The target is a cytochrome c domain-containing protein from an unclassified Halothiobacillus, and the sequence here may be just one domain of it.

Target sequence: MIVADANIGFGHALFSSCAVCHGANGEGAKLLNAPKLSGLPVSATTSMLEMYKAGKQLGPYSYVMAAQAKYLTPDEIRDLAAYISQMNVPGAHNNMAQTE

The starting design is a 70-residue minibinder: SSKALAELKARFTKLVSEGATFEDAVKAFKNSGLSPRHRRRFEELKKKLPKPDDEKGLIIKIVAIVALLP

Computed backbone of the complex, before any changes:
Amino acid sequence: MIVADANIGFGHALFSSCAVCHGANGEGAKLLNAPKLSGLPVSATTSMLEMYKAGKQLGPYSYVMAAQAKYLTPDEIRDLAAYISQMNVPGAHNNMAQTE
Amino acid sequence: SSKALAELKARFTKLVSEGATFEDAVKAFKNSGLSPRHRRRFEELKKKLPKPDDEKGLIIKIVAIVALLP
């Protein structure tokens, strides 16, 4: 299955650049409008990264994520999404879920 | 060097969690030991990306560019 082919270890390595804004545990940062990522479904992360890669404007700071996503391959997106989906911040609310 | 970049990234992670101002982020960047190569790449990315009009946008931009450095 395509999901079963994801490399979570490589996803973890790729996440190190994301953590600067989204936190080491994917907890997000309100100061930066960086939503909580921890535990997002694979499909949600994939869809969002693909929209940023396509240049879609989802907010005033979309250019930041567009720059980050621009060079991600489909395999890298899959690996990142898998890693993010297994993250588990205790007692966490997803900031995106609160307002979406 | 890559050590200096990692230290700056860690510093930014902490500053963001503490609610840092743009001035704090600029000081951390200027006081970092980034190589001339990293500083040149920073300036290149800064020119390519939109110029925000508010402090939040400025903080986001400087942090995002550092996150993009190789």

The site combines helical target residues (Ser17, Ala19 to His22, Tyr63, Val64, Ala67 and Gln68) with loop residues (Gly23, Ala24, Glu27 to Asn33, and Tyr61). The starting binder meets it mainly through helix 4, with help from helix 1 and a loop. All structures and binding effects below are computed, and none has been tested experimentally. Each variant is compared with the incumbent, the best design so far.

## Variant 1

Taken on its own, Val63Thr is predicted to favor binding. In binder helix 4, the valine packs against target Val20, while threonine reaches both Val20 and Leu32. It keeps valine's size and branching but swaps a methyl for a hydroxyl, so the gain may reflect a subtle adjustment in fit. This becomes the incumbent.

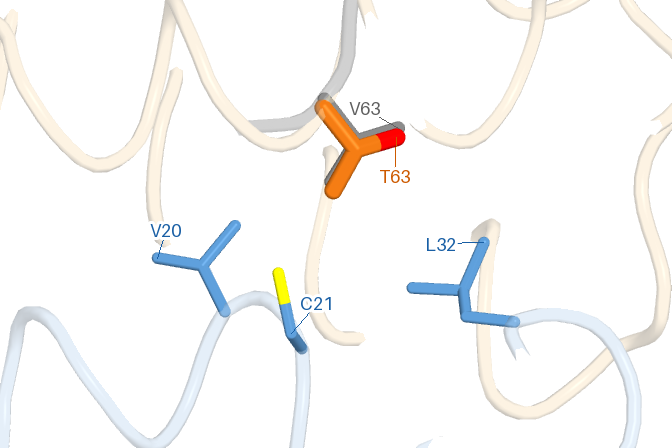
Val63Thr beside target Val20, Cys21 and Leu32, with the old side chain gray, the new one orange and target residues blue. These views use one predicted model apiece and draw its polar contacts as dashes; some don't hold up in repeat predictions, and the text doesn't count them.

## Variant 2

The predicted effect of Leu68Ala on binding is negative. Near the end of binder helix 4, leucine lies against target Ala67 and Gln68, whereas alanine only grazes Gln68. A methyl group is probably too short to cover this patch, and Leu68 stays.

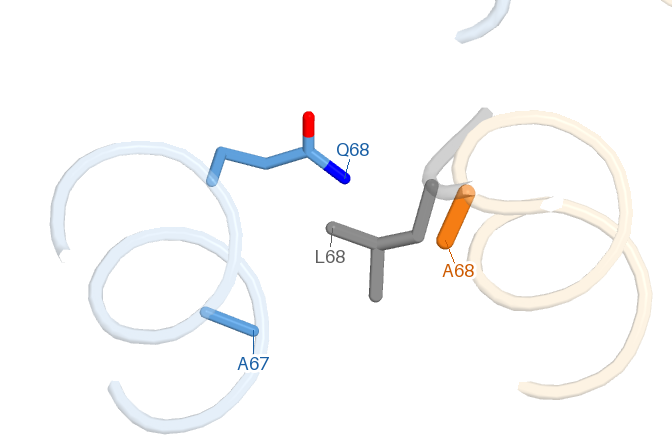
Leu68Ala with target Ala67 and Gln68.

## Variant 3

Applied to the incumbent, Pro50Ile, Lys56Leu and Leu68Ile strongly disfavor predicted binding. The variant has no reliable bound structure, so only the old contacts can guide us. Binder loop residue Pro50 rests on target Tyr63, and Lys56 in helix 4 hydrogen-bonds to target Asn33, which a leucine side chain cannot do. Isoleucine also reshapes the side chain covering target Ala67 and Gln68. Any of these could matter, and none is kept.

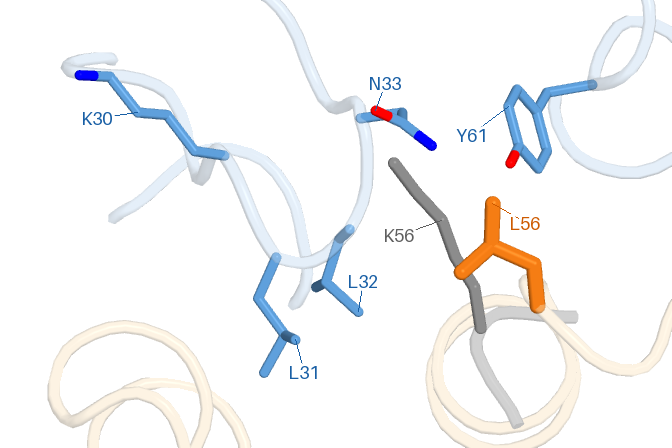
Lys56Leu near target Leu32, Asn33 and Tyr61.

## Variant 4

Taken together, Lys48Arg, Leu49His, Lys56Gly and Ala67Pro appear to disfavor binding heavily, and the model cannot settle on a placement. Arginine retains the positive charge of binder helix 3 near target Lys70, histidine makes the contact with target Tyr63 more polar, and glycine removes the side chain that reaches target Asn33. Binder Ala67 sits on target Val20 and makes a backbone hydrogen bond to target Ser17, an arrangement proline could distort. The incumbent stands.

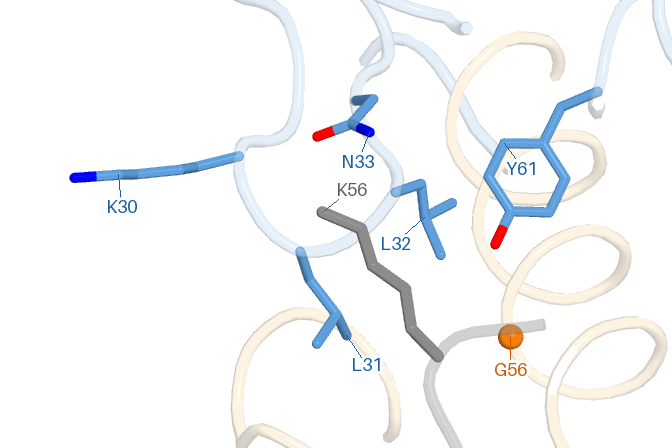
Lys56Gly, overlaid on the earlier design's pose, near target Leu32, Asn33 and Tyr61.

## Variant 5

The combined effect of Lys56Tyr, Ala64Ser and Ala67His on predicted binding is strongly negative. No dependable pose emerges. Binder Ala64 and Ala67 in helix 4 face target Val64 and Val20, respectively, and polar replacements may suit those greasy surfaces poorly. Tyrosine may also fail to reproduce the lysine's bond to target Asn33. All three are dropped.

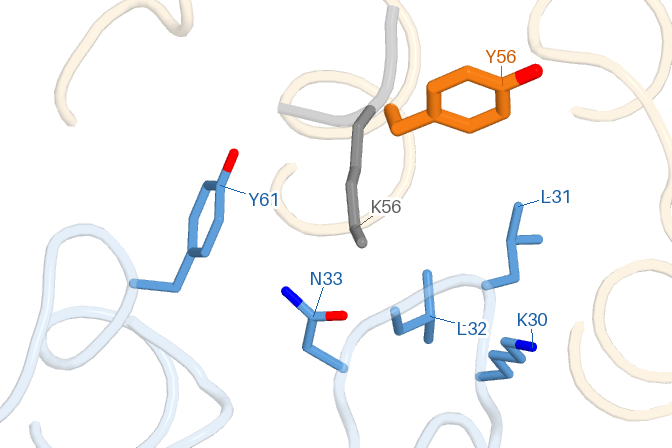
Lys56Tyr, overlaid on the earlier design's pose, near target Leu32, Asn33 and Tyr61.

## Variant 6

Applied to the incumbent, Glu23Lys, Leu49Phe and Lys61Asn are expected to favor binding. In the binder loop, Phe49 keeps leucine's contact with target Tyr63 and extends to target Ala67. In helix 4, Lys61 hardly reached that tyrosine, but Asn61 packs against it and hydrogen-bonds to it. Position 23 in helix 2 makes no lasting contact either way.

Binder Lys56 also gains packing on target Tyr61, and binder Ala64 a backbone hydrogen bond to target Gln68. Serving both the ring and the polar character of target Tyr63 is a plausible explanation, though no change is isolated. All three carry forward.

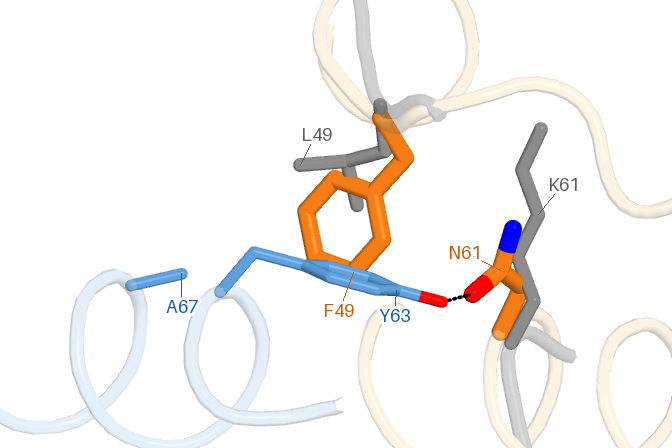
Leu49Phe and Lys61Asn with target Tyr63 and Ala67.

## Variant 7

Taken as a set, Val16Tyr, Ile59Phe and Ala64Asp appear very unfavorable for predicted binding, leaving the pose uncertain. Binder Val16 in helix 1 and Ile59 in helix 4 contact target Leu32 and Leu31, respectively, and aromatic rings might crowd that loop. Aspartate would also put a charge against target Val64. The set is discarded.

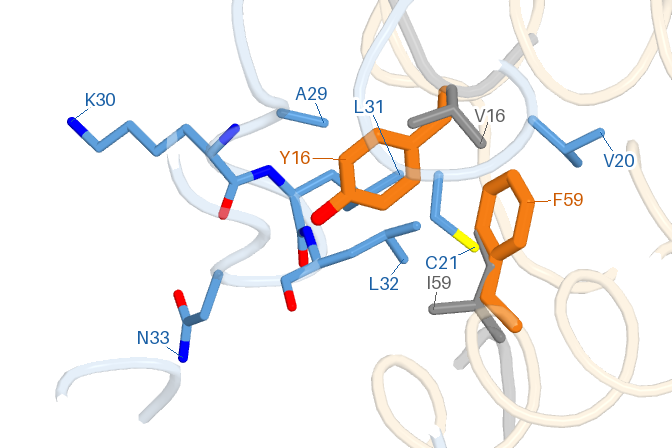
Val16Tyr and Ile59Phe, overlaid on the earlier design's pose, near target Val20, Leu31 and Leu32.

## Variant 8

The modeled effect of Ile59Lys, Ile60Asp, Thr63Ile and Leu68Tyr on binding is sharply negative, with no trustworthy complex to inspect. The first two put charges where binder helix 4 meets target Leu31, Leu32 and Tyr61, which is likely costly. The others add bulk against target Leu32 and against target Ala67 and Gln68. None is retained.

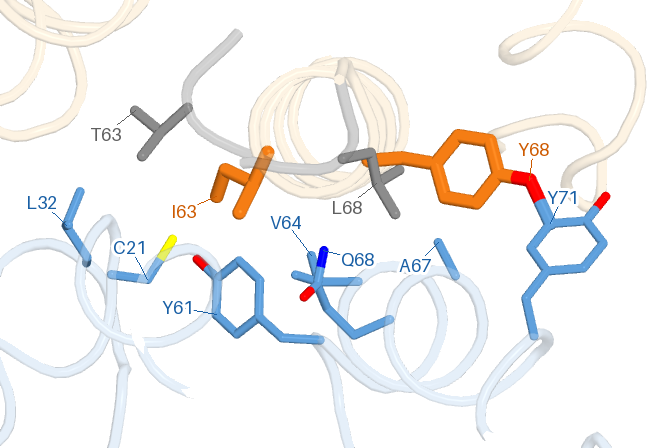
Leu68Tyr and Thr63Ile near target Leu32, Val64, Ala67 and Gln68.

## Variant 9

Applied to the incumbent, Phe12Tyr, Ile60Met and Leu68Met are predicted to disfavor binding. Position 12 in binder helix 1 just brushes target Val20 with either ring. Met60 keeps target Leu32 and Tyr61 and adds Val64, but binder Ala64 loses its packing on that same valine. Met68 keeps leucine's partners. Flexible methionines may fit less firmly, though the contacts give no clear cause. The incumbent stays.

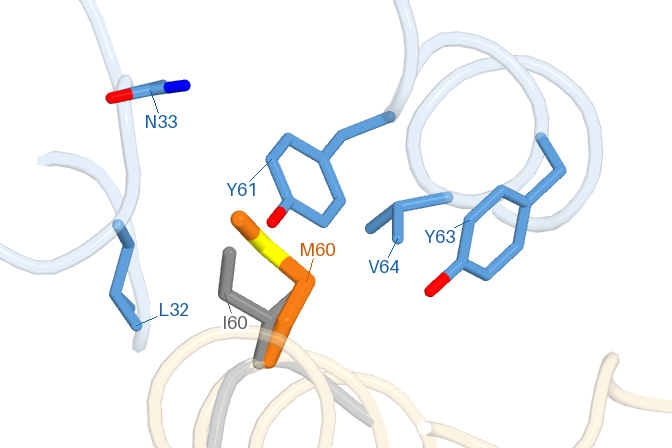
Ile60Met near target Leu32, Tyr61 and Val64.

## Variant 10

Together, Thr13Arg, Phe49Tyr, Ala67Leu and Leu68Phe appear to weaken predicted binding greatly, and the binder cannot be placed reliably. Every change adds size. Thr13 in binder helix 1 skims target Ala19, Val20, Gly23 and Ala24, while binder Ala67 lies close to target Ser17 and Val20. Binder Phe49 and Leu68 both already contact target Ala67. Crowding is a reasonable guess, and the changes are dropped.

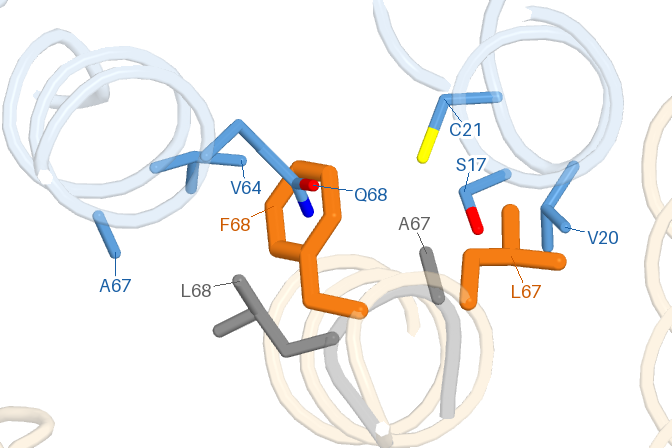
Leu68Phe and Ala67Leu, overlaid on the earlier design's pose, near target Ser17, Val20, Ala67 and Gln68.

## Variant 11

The computed effect of Lys30Asp on binding is negative. Neither side chain at this binder helix 2 position holds a contact with the target. Elsewhere, binder Ser17 gains a hydrogen bond to target Glu27 and binder Thr63 gains target Cys21, while binder Lys56 loses target Tyr61. These shifts don't explain the result, though the charge reversal or aspartate's poor helix propensity might. Binder Lys30 stays.

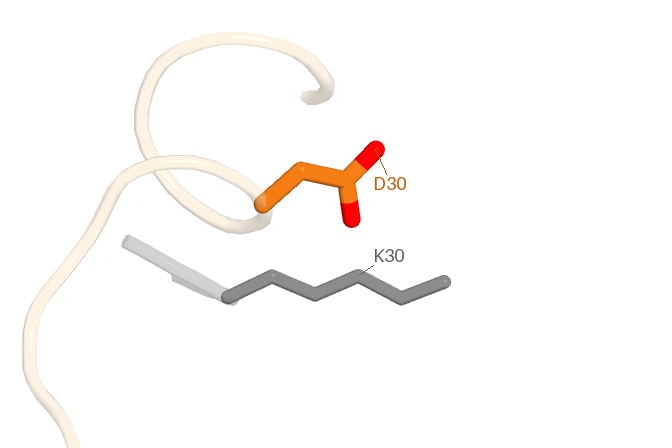
Lys30Asp on the binder, with no target residue near enough to draw.

## Variant 12

Applied to the incumbent, Thr13Ser, Asp54Ile, Lys56Val and Leu68Val strongly disfavor modeled binding. No convincing pose results. Binder Thr13 and loop residue Asp54 touch the target only lightly. Valine at 56, however, cannot supply the side-chain hydrogen bond to target Asn33, and valine at 68 has less reach toward target Ala67 and Gln68. Those are the likelier suspects, and the incumbent is unchanged.

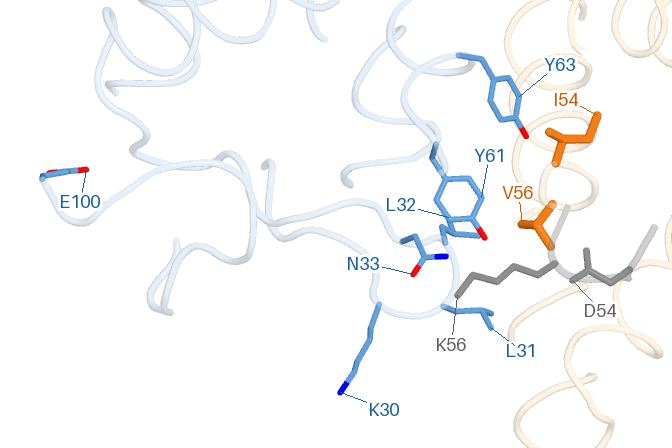
Lys56Val and Asp54Ile near target Asn33, Tyr61 and Tyr63.

## Variant 13

As a group, Ala20Val, Ile59Tyr and Ala67Leu appear to disfavor predicted binding severely, with the bound position unresolved. Binder loop residue Ala20 grazes target Leu31 and binder Ile59 packs against it, so two larger residues may compete for room there. Leucine at binder position 67 may again be too big beside target Ser17 and Val20. None carries forward.

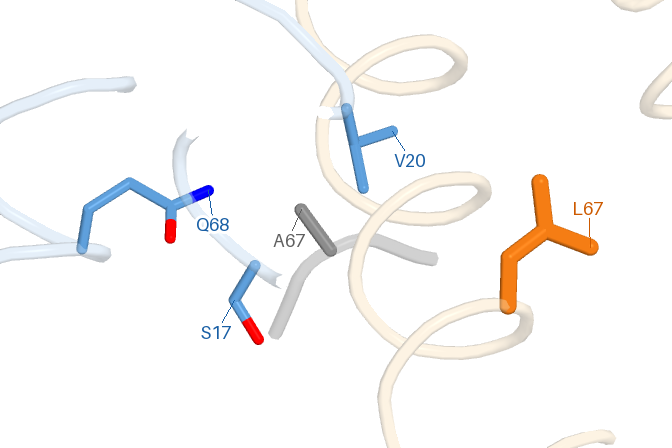
Ala67Leu, overlaid on the earlier design's pose, with target Ser17, Val20 and Gln68.

## Variant 14

The predicted effect of Val16Ile, Ile60Ala and Ala64Leu on binding is strongly negative, and the complex is too uncertain to read. Binder position 16 grows beside target Leu32, position 60 loses most of the side chain covering target Leu32 and Tyr61, and position 64 swells against target Val64. All remain hydrophobic, which suggests shape matters as well as greasiness. The incumbent is kept.

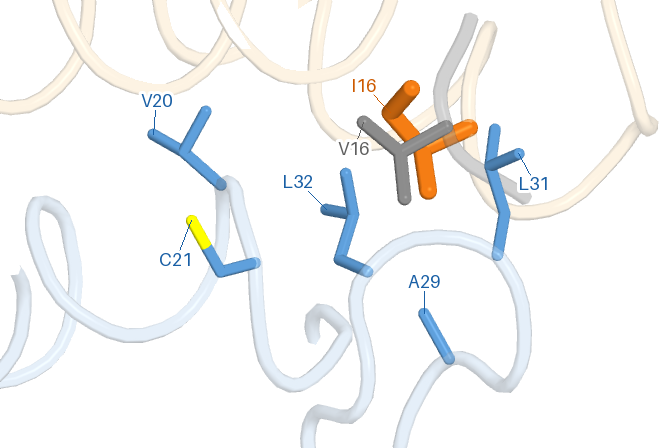
Val16Ile near target Val20, Cys21, Leu31 and Leu32.

## Variant 15

Applied to the incumbent, Ala20Gly is predicted to be about binding-neutral. This binder loop position only brushes target Leu31 before and after, so the methyl probably contributes little. Binder Lys56 loses its packing on target Tyr61 at no evident cost. With nothing gained, Ala20 stays.

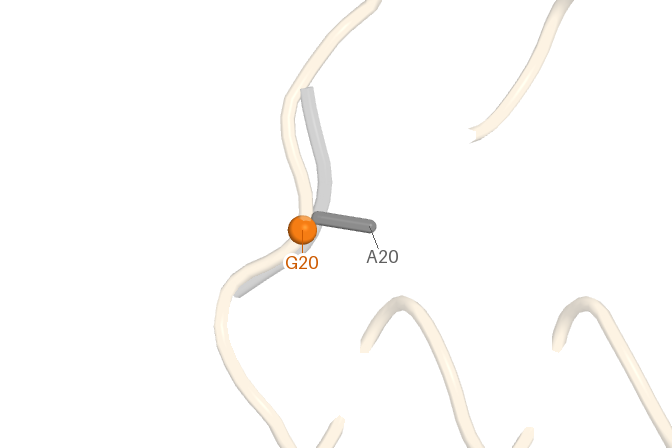
Ala20Gly on the binder, with no target residue within drawing range.

## Variant 16

Taken together, Gly19Glu, Ala25Phe, Gly33Glu and Arg41Ile appear to favor binding in the model. In binder helix 2, Ala25 had no lasting contact, but Phe25 packs against target Leu31 and Leu32, a natural match for a large nonpolar ring. Binder loop position 19 loses its faint touch on target Leu31, while positions 33 (loop) and 41 (helix 3) still have no steady partner.

The surrounding packing shifts too. Binder Phe12 settles onto target Val20, and binder Val16 trades target Leu32 for Cys21 and Gly23. Binder Ile59 lets go of target Leu31, and binder Lys56 of target Tyr61. Phe25 is the most visible explanation, but the other changes could contribute through the binder's fold. All four are kept.

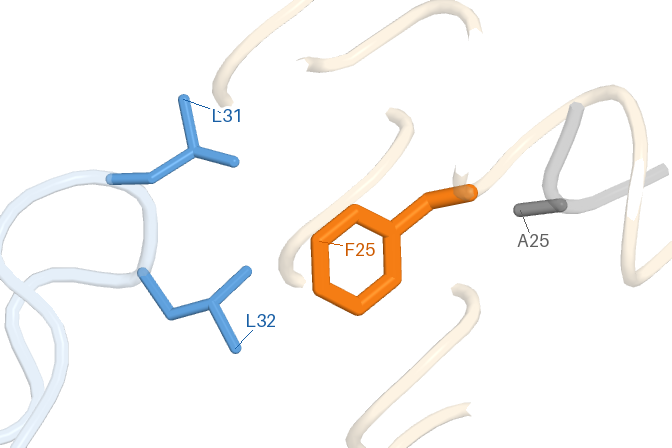
Ala25Phe with target Leu31 and Leu32.

## The resulting design

Variant 16 is the best overall, with a confidently modeled interface and far better predicted binding than the start. It combines Val63Thr with the changes from variants 6 and 16.

Final sequence: SSKALAELKARFTKLVSEEATFKDFVKAFKNSELSPRHRRIFEELKKKFPKPDDEKGLIINITAIVALLP

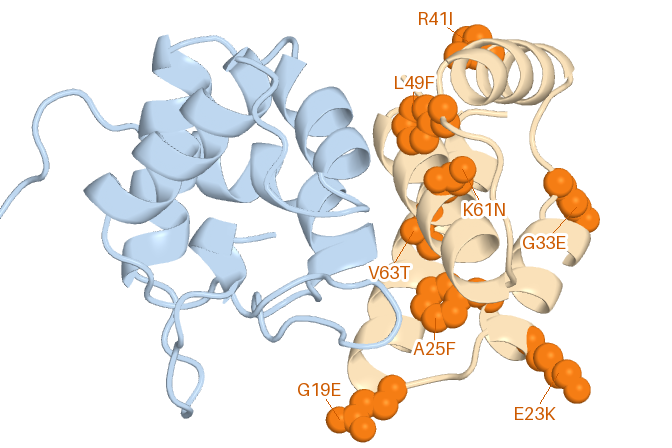
The final complex, with the target pale blue, the binder pale orange and side chains that differ from the start as orange spheres.

## What this target wants

The predictions favor hydrophobic cover for target Leu31 and Leu32, supplied by binder Phe22, Phe25, Ile60 and the compact Thr63. Around target Tyr63, they favor an aromatic at binder position 49 and a short polar residue at 61, tested together, alongside Pro50. Binder helix 1 covers the stretch around target Val20 with Lys9, Phe12, Thr13 and Val16, and binder Ser17 hydrogen-bonds to target Glu27.

Along helix 4, the models favor small alanines at 64 and 67, facing target Val64 and Val20, a full leucine at 68, and Lys56 to hydrogen-bond with target Asn33. Of these, only Leu68 was tested alone, so the rest are inferences from grouped changes.

The predictions argue against shortening binder Leu68 to alanine and, more tentatively, against putting bulk or proline at those small positions, placing charges on the hydrophobic face of helix 4, or replacing Lys56. Even positions off the interface deserve care, since binder Lys30Asp lowers predicted binding without touching the target.